Q: A phenylalanine sits among the strands of this site, with acidic side chains nearby. The target is a YbjN domain-containing protein from Lachnospiraceae, possibly just one domain of it, and the binder is a nanobody.

Target: MFTRKEDRLLKTLNDFYDYVTSQGIDKNAIYEETGEGFAVVSFPERGEKDCIYNIAIVFYENDNDVEIYVRKPIKDFDELTLLRKLNSLNCEYTDVTFLVDENMLTVKSHLLSQGKLENVLIKMVSDVQLAQTEFIKI

Starting nanobody: QVQLVESGGGLVQAEGSLRLSCLVSGDLSIFLVIGWYRQAPGKQREFVARIIMNTRIQYADSVRGRFTISKDNSKKTLYLQMGSLQPEDTAVYYCRLGSSRVYWGQGTQVTVSS

Predicted structure:
């Protein structure tokens, strides 16, 4: 018996791929991983001054929620200074979370319901712009 | 190139416990989905446990409540704590890490005797 969970994720993935490739993203640069009840897609994005960001989106079937991660490697940083800066940013911005996991600066957002795929993509673009604005200062 | 080294397998009696480790040559934070799979003789490789984006944990139904996945970023190690082991858990266990491509370990044998 074929599960309905895999059917919905596959359609969501296909719709996502159709959209991002229509916007010029190289399909061969997209990493995908799927499992029971989730799918992760990720791809690089070039920002200002040749900064490379990794965008990862996790689609969850059971809760219809979506997580968006815009990530940038960081090196040669003072941990206390960085954590204080990220805390300040988290006080300033209420719709995202700024974090560092080992050597990876991240803007994370969590959409509690996918709604339409368009809303996910709008938030992704907003998160990328925010990361470019704030991470370039670090 | 990322290298994965599994350890902690062996022979254990039913109802016993084992802790598997997967030592990674790089930072764990670069991986998007990390986890454990297993393959019993004559069967396809199957999912056991995973961590998605360092936040969500999933377990196969057959191991939920008995196995615990965790990681220690400072030690660059992924763990699988296996409790209440049964003969049906006998398999080669593989560490799997995904980022821009998938990395697999060579596996560690777990054998549970009745």
């Amino acid at each position: 018996m074929f599960t309905r969970k895999e059917d919905r994720l596959l359609k969501t993935l296909n719709d996502f791929y159709d959209y991002v490739t229509s916007q010029g993203i190289d399909k061969n640069a997209i990493y995908e991983e799927t499992g029971e009840g989730f799918a992760v897609v990720s791809f690089p994005e070039r920002g200002e001054k040749d900064c490379i960001y990794n965008i990862a989106i996790v689609f969850y079937e059971n809760d219809n929620d979506v997580e968006i991660y815009v990530r940038k490697p960081i090196k040669d940083f003072d941990e206390l200074t960085l954590l204080r800066k990220l805390n300040s940013l988290n006080c300033e911005y209420t719709d995202v979370t700024f974090l560092v996991d080992e050597n990876m600066l991240t803007v994370k957002s969590h959409l509690l319901s996918q709604g339409k795929l368009e809303n996910v993509l709008i938030k992704m673009v907003s998160d990328v712009q925010l990361a470019q604005t704030e991470f370039i200062k670090i | 190139q990322v290298q994965l080294v599994e350890s902690g397998g062996g022979l254990v009696q039913a109802e016993g416990s084992l802790r598997l480790s997967c030592l990674v040559s790089g930072d764990l934070s670069i991986f998007l989905v990390i986890g454990w799979y297993r393959q019993a003789p004559g069967k396809q490789r199957e999912f056991v446990a995973r961590i998605i984006m360092n936040t969500r944990i999933q377990y196969a139904d057959s191991v939920r409540g008995r196995f615990t996945i965790s990681k220690d970023n400072s030690k660059k190690t992924l763990y699988l704590q296996m409790g209440s082991l049964q003969p049906e858990d006998t398999a080669v266990y593989y560490c799997r890490l995904g980022s821009s491509r998938v990395y697999w370990g060579q596996g560690t044998q777990v054998t549970v005797s009745s």

How should I read the variants?

A: Every structure and outcome here is a prediction from a modeled interface, and none is measured. Mutations are always in the nanobody, and each variant is compared with the parent sequence, the best design so far. Numbering is sequential along each chain, with no antibody scheme.

Q: What happens with serine 29 to glycine, arginine 50 to glycine and methionine 53 to phenylalanine?

A: The variant is computed to be strongly unfavorable. In the parent, Ser29 in CDR1 hydrogen-bonds to target Arg71 and Glu102. In CDR2, Arg50 lies against target Phe38, and Met53 against target Ala56, Tyr69 and Arg71. The variant has no reliable placement, so its contacts are unknown. A rigid ring may fit poorly where flexible methionine sits.

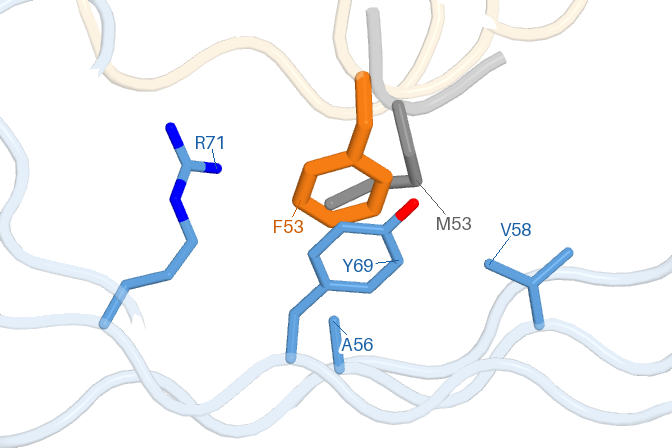
Methionine 53 to phenylalanine near target Ala56, Tyr69 and Arg71, with the old side chain gray, the new one orange and target residues blue. Each close-up shows one of several predicted models, with close polar atoms joined by dashes; some don't hold up in repeat predictions, and the text doesn't count them.

Q: And aspartate 27 to asparagine with serine 29 to aspartate?

A: This pair is computed to be very unfavorable. Asp27 in CDR1 hydrogen-bonds to target Asn103 but lies near the like charge of Glu102. The model cannot settle on a new pose. Asparagine removes one negative charge, yet Asp29 may put another even closer to that glutamate.

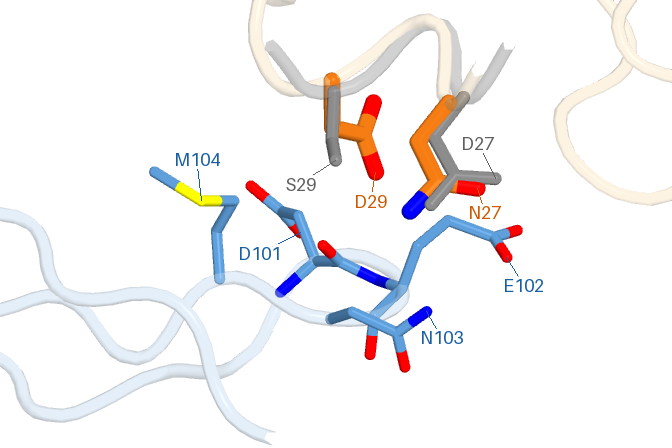
Aspartate 27 to asparagine and serine 29 to aspartate beside target Glu102 and Asn103.

Q: What about serine 29 to glutamine, arginine 56 to tyrosine and arginine 96 to proline?

A: Together they are computed to be heavily unfavorable. Arg56 in CDR2 forms salt bridges with target Asp63, Asp65 and Glu67, and Arg96 in CDR3 with target Glu33. No dependable pose emerges, plausibly because two positive charges facing an acidic surface are gone.

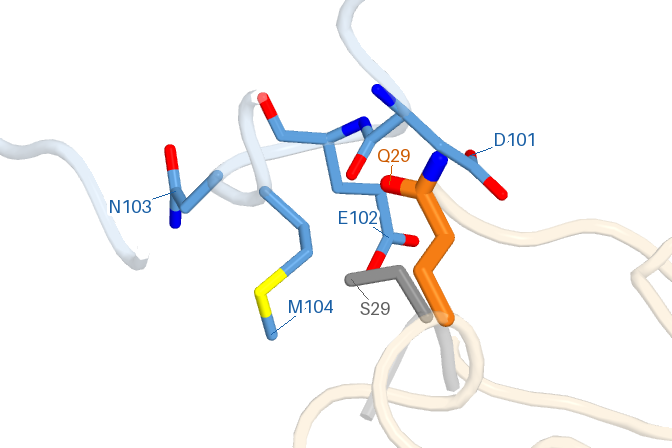
Serine 29 to glutamine near target Asp101 and Glu102, overlaid on the parent's pose.

Q: How do aspartate 27 to threonine and valine 33 to isoleucine fare?

A: They are computed to be unfavorable. Val33 in CDR1 nestles against target Glu33, Phe38 and Val40. Isoleucine's extra carbon might crowd that spot, or threonine might miss Asp27's bond to target Asn103. With the pose uncertain, neither can be singled out.

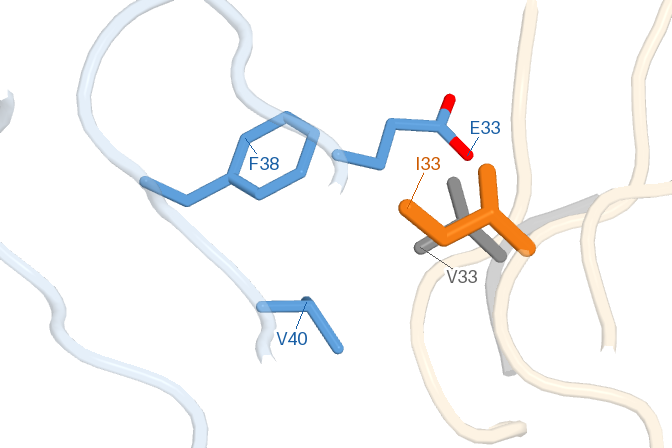
Valine 33 to isoleucine beside target Glu33, Phe38 and Val40.

Q: And asparagine 54 to proline with arginine 96 to glutamine?

A: The change is computed to be sharply unfavorable, with no trustworthy pose. The parent's Asn54 hydrogen-bonds to target Asp101. Proline may distort CDR2, while neutral glutamine cannot reproduce Arg96's salt bridge with target Glu33.

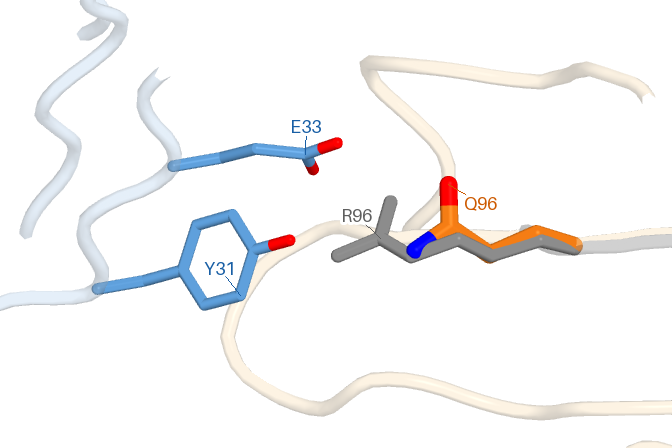
Arginine 96 to glutamine near target Tyr31 and Glu33, overlaid on the parent's pose.

Q: What comes of valine 33 to asparagine, isoleucine 52 to tyrosine and serine 99 to methionine?

A: All three together are computed to be strongly unfavorable. Val33 and CDR2's Ile52 both press on target Phe38, and Ile52 also meets Val58 and Tyr60. The nanobody's Ser99 only grazes target Tyr31. The new arrangement is unresolved, but a polar amide and a bulky ring may suit this hydrophobic patch poorly.

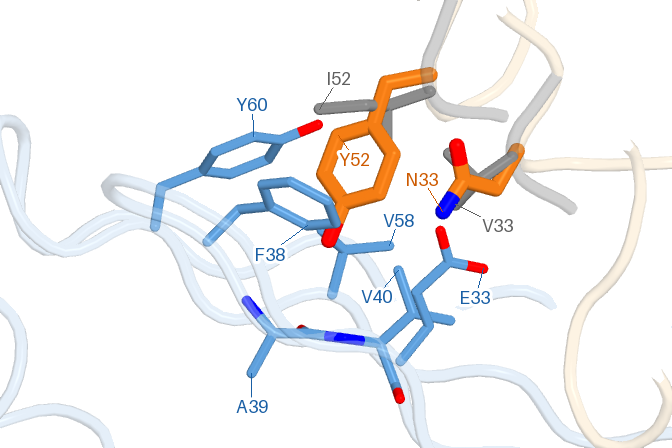
Valine 33 to asparagine and isoleucine 52 to tyrosine around target Phe38, Val40 and Val58, overlaid on the parent's pose.

Q: And leucine 32 to phenylalanine with arginine 50 to lysine?

A: That combination is computed to be very unfavorable and cannot be placed reliably. Leu32 in CDR1 rests on target Tyr31 and Val40, where a ring may be too large. Lysine keeps Arg50's charge but lacks its flat guanidinium group, which could matter against target Phe38.

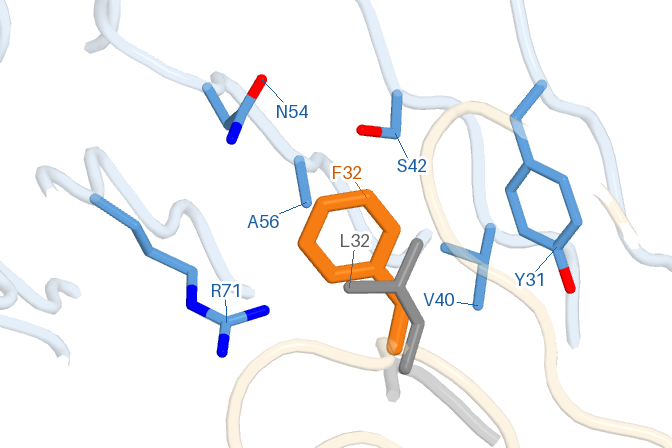
Leucine 32 to phenylalanine near target Tyr31, Val40 and Ser42.

Q: What of leucine 32 to tyrosine with valine 102 to methionine?

A: The result is computed to be unfavorable, again with an uncertain pose. Val102 in CDR3 hardly reaches target Tyr31, so the ring replacing the well-packed Leu32 is the likelier cause, though it is not isolated.

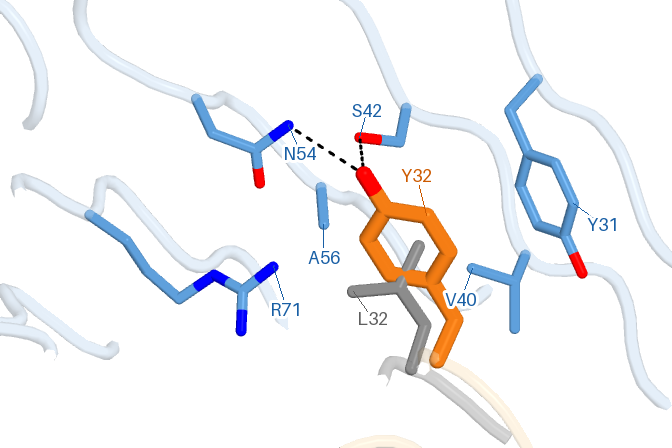
Leucine 32 to tyrosine near target Tyr31, Val40 and Ser42.

Q: And serine 29 to glycine with glycine 98 to alanine?

A: This variant is computed to be favorable and becomes the parent sequence. Gly29 gives up serine's hydrogen bonds and only brushes target Met104. In CDR3, Gly98 scarcely meets target Tyr31 and Glu33, whereas Ala98 packs against Glu33. Elsewhere, the nanobody's Ile30 reaches target Asn54, its Phe31 backbone bonds to target Arg71, and its Leu32 gains target Ser42. The added methyl may fill a gap, or glycine may let CDR1 resettle.

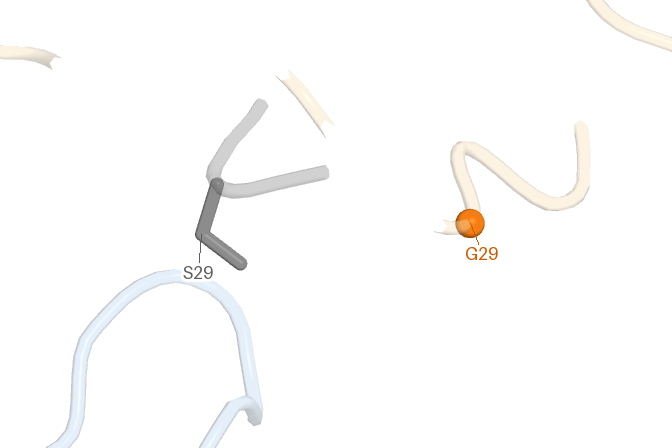
Serine 29 to glycine, with the old binder overlaid on the new pose and no target residue near enough to draw.

Q: What about glycine 29 to serine, phenylalanine 31 to tyrosine and threonine 55 to glutamate?

A: The set is computed to be favorable, and all three carry forward. Ser29 regains its bonds to target Arg71 and Glu102 and adds one to the Asp101 backbone. The nanobody's Tyr31 makes no lasting contact, losing Phe31's backbone bond. In CDR2, Glu55 trades threonine's hydrogen bond to target Tyr69 for a salt bridge with Lys108, despite the like charge of Glu67 nearby.

The nanobody's Asp27 returns to target Glu102 and Asn103, while its Ile30, Asn54 and Lys71 lose their links to target Asn54, Asp101 and Glu102, respectively. The new polar pairings plausibly outweigh these losses.

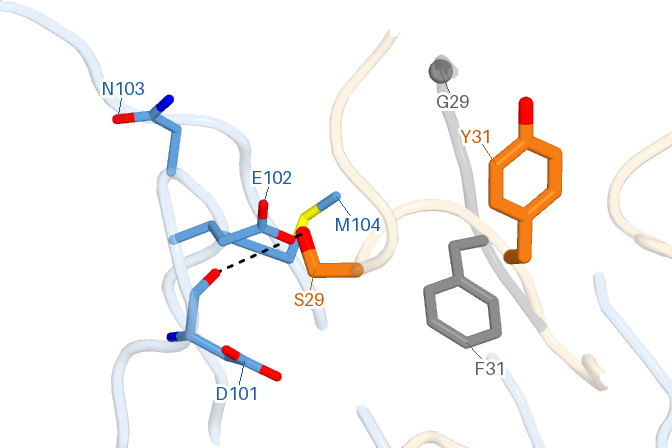
Glycine 29 to serine and phenylalanine 31 to tyrosine, with target Asp101 and Glu102 and the old binder overlaid on the new pose.

Q: And leucine 32 to proline, glutamate 55 to threonine and glutamine 58 to asparagine?

A: These are computed to be heavily unfavorable, leaving no credible pose. Threonine cannot keep Glu55's salt bridge, and proline may bend CDR1 where Leu32 meets target Tyr31, Val40 and Ser42. Asparagine could also fall short of target Phe38, which CDR2's Gln58 touches.

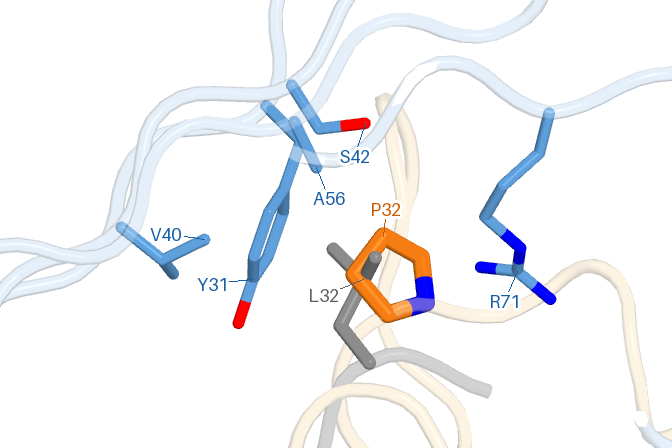
Leucine 32 to proline near target Tyr31, Val40 and Ser42.

Q: How does glutamate 55 to serine with arginine 56 to isoleucine turn out?

A: It is computed to be strongly unfavorable. In the parent, Glu55 pairs with target Lys108, while Arg56 lies on target Tyr60 and pairs with the acidic cluster. Erasing both complementary charges may be why no stable placement appears.

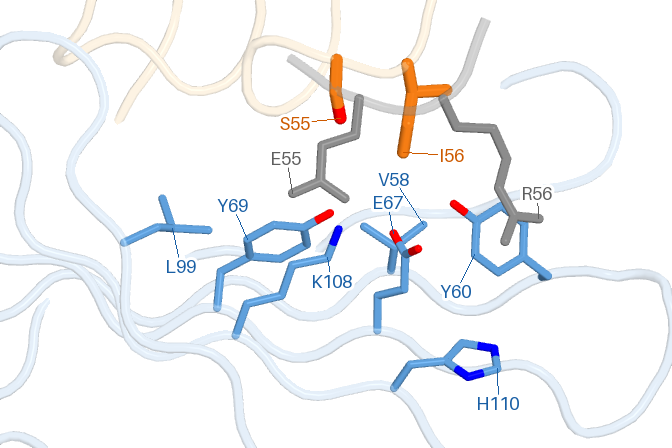
Glutamate 55 to serine and arginine 56 to isoleucine near target Tyr60, Glu67 and Lys108.

Q: And leucine 32 to tyrosine with valine 102 to threonine?

A: The pair is computed to be very unfavorable, and its pose is unresolved. The nanobody's Val102 is still peripheral. Tyr32 now fares badly with different partners and parents, suggesting that the space by target Tyr31, Val40 and Ser42 suits leucine better.

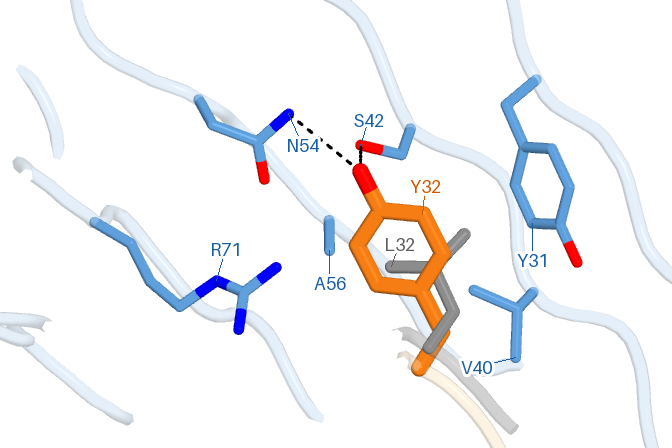
Leucine 32 to tyrosine beside target Tyr31, Val40 and Ser42.

Q: What follows from serine 29 to isoleucine and isoleucine 52 to proline?

A: This variant is computed to be sharply unfavorable, with no firm pose. Isoleucine lacks Ser29's hydroxyl and adds bulk by target Asp101 and Glu102. Since glycine can be tolerated there, size may matter more than the hydroxyl. Proline could also disturb Ile52's packing against target Phe38.

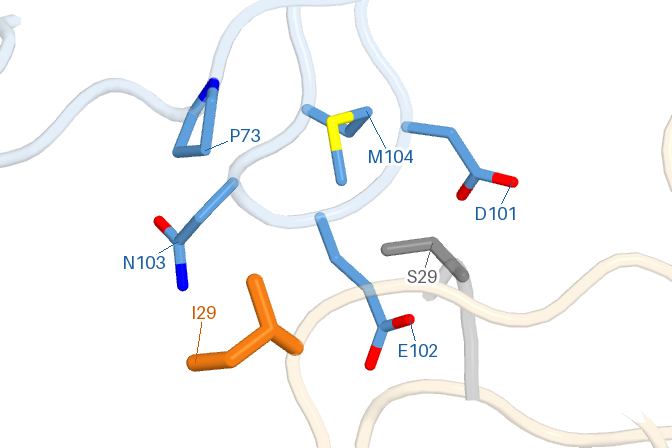
Serine 29 to isoleucine near target Asp101 and Glu102, overlaid on the parent's pose.

Q: And arginine 56 to aspartate, arginine 96 to glycine and serine 99 to lysine?

A: The trio is computed to be heavily unfavorable and lacks a dependable pose. Both arginines' salt bridges become impossible, and Asp56 would likely repel target Asp63, Asp65 and Glu67. A lysine replacing Ser99, at the fringe by target Tyr31, apparently cannot compensate.

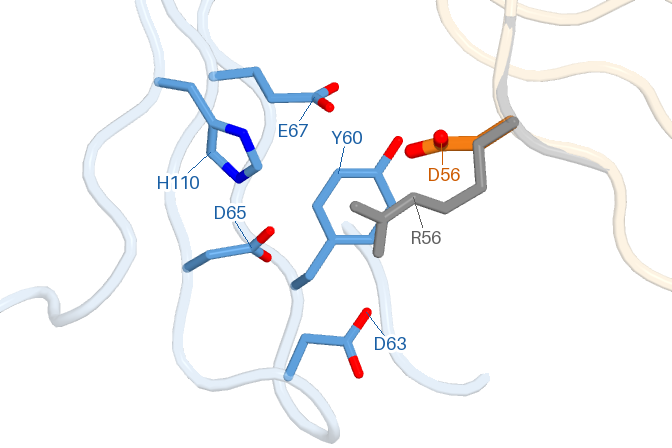
Arginine 56 to aspartate near target Asp63, Asp65 and Glu67, overlaid on the parent's pose.

Q: What about leucine 28 to serine with isoleucine 52 to threonine?

A: They are computed to be strongly unfavorable, and the new contacts cannot be read. Leu28 bonds to target Glu102 through its backbone, so serine might act by altering CDR1's shape. Threonine offers less hydrophobic surface to target Phe38 than Ile52 does.

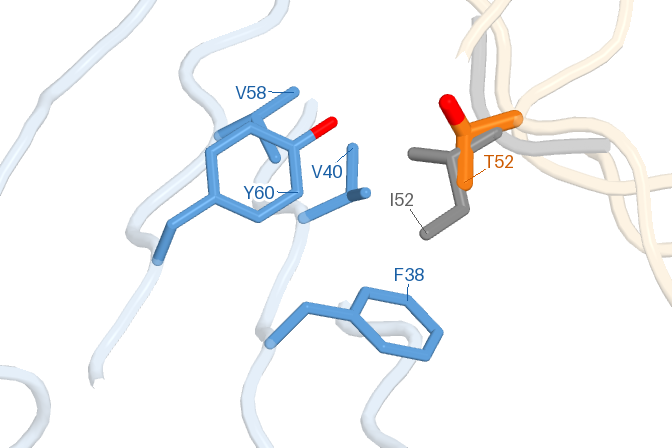
Isoleucine 52 to threonine near target Phe38, Val58 and Tyr60, overlaid on the parent's pose.

Q: And asparagine 54 to glycine with serine 100 to aspartate?

A: The change is computed to be favorable, and both mutations join the parent sequence. The nanobody's Asn54 by now only skims target Asp101, and Gly54 has no steady contact. Asp100 in CDR3 grazes target Tyr31, as serine does. The contacts do not explain the gain, though glycine might ease the CDR2 turn.

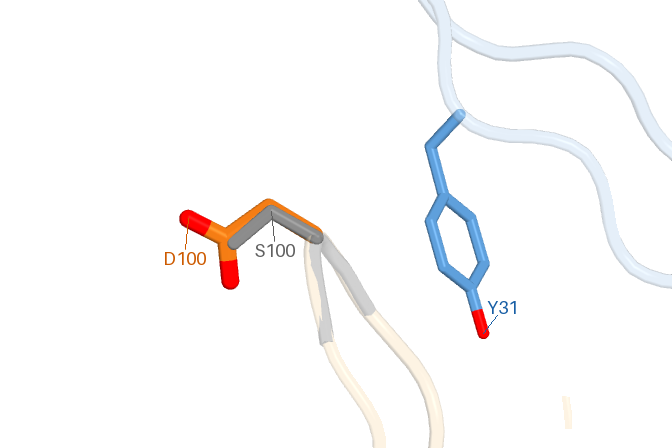
Serine 100 to aspartate near target Tyr31.

Q: What of arginine 50 to threonine, alanine 98 to asparagine and aspartate 100 to asparagine?

A: This set is computed to be very unfavorable. Asn98 keeps alanine's packing against target Tyr31 and Glu33 and adds hydrogen bonds to both, while Asn100 stays marginal. The nanobody's Phe47 gains target Glu36, and its Glu55 no longer lies close to target Glu67. However, Thr50 loses arginine's hold on target Phe38, and Leu32 slips off target Val40. That lost packing may outweigh the new bonds.

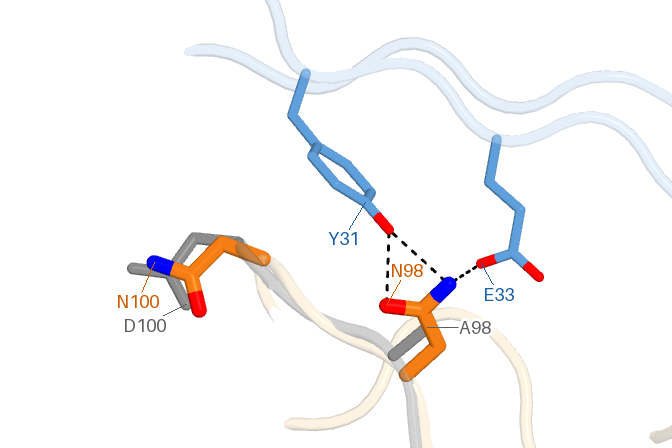
Alanine 98 to asparagine and aspartate 100 to asparagine near target Tyr31 and Glu33.

Q: Which design comes out best overall?

A: It is the one that adds Gly54 and Asp100 to Tyr31, Glu55 and Ala98. It is computed to be far more favorable than the start, with a confidently modeled interface.

Final nanobody: QVQLVESGGGLVQAEGSLRLSCLVSGDLSIYLVIGWYRQAPGKQREFVARIIMGERIQYADSVRGRFTISKDNSKKTLYLQMGSLQPEDTAVYYCRLASDRVYWGQGTQVTVSS

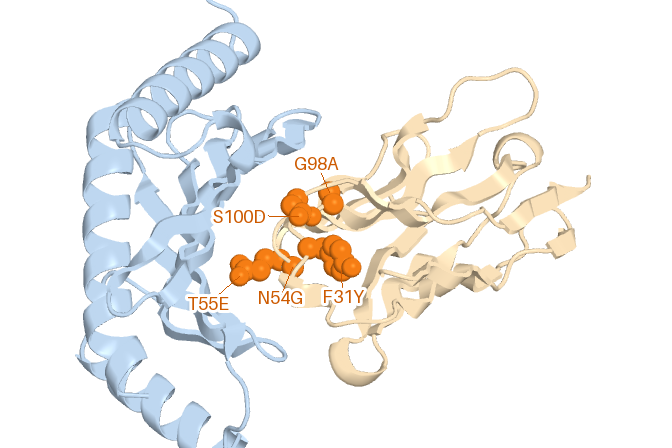
The whole final complex, with the target pale blue, the binder pale orange and side chains that differ from the start as orange spheres.

Q: What does this target want from a binder?

A: The predictions favor moderate-sized hydrophobic side chains on its strands: Leu32 against target Tyr31, Val40 and Ser42, Val33 and Ile52 against target Phe38, and Met53 against target Ala56, Val58, Tyr69 and Arg71. Arg50 also covers target Phe38, and little Ala98 fits by target Tyr31 and Glu33.

Around that core they favor matched charges, with Arg56 facing target Asp65 and Glu67, Arg96 facing target Glu33, and Glu55 facing target Lys108. Position 29 seems to need a small residue, with serine bonding to the target's Asp101 and Glu102 loop.

Because the mutations come in groups, these preferences are inferences. The predictions argue against aromatic rings at nanobody positions 32, 52 and 53, prolines at contact positions, anything larger than serine at 29, and removing the arginines at 50, 56 or 96.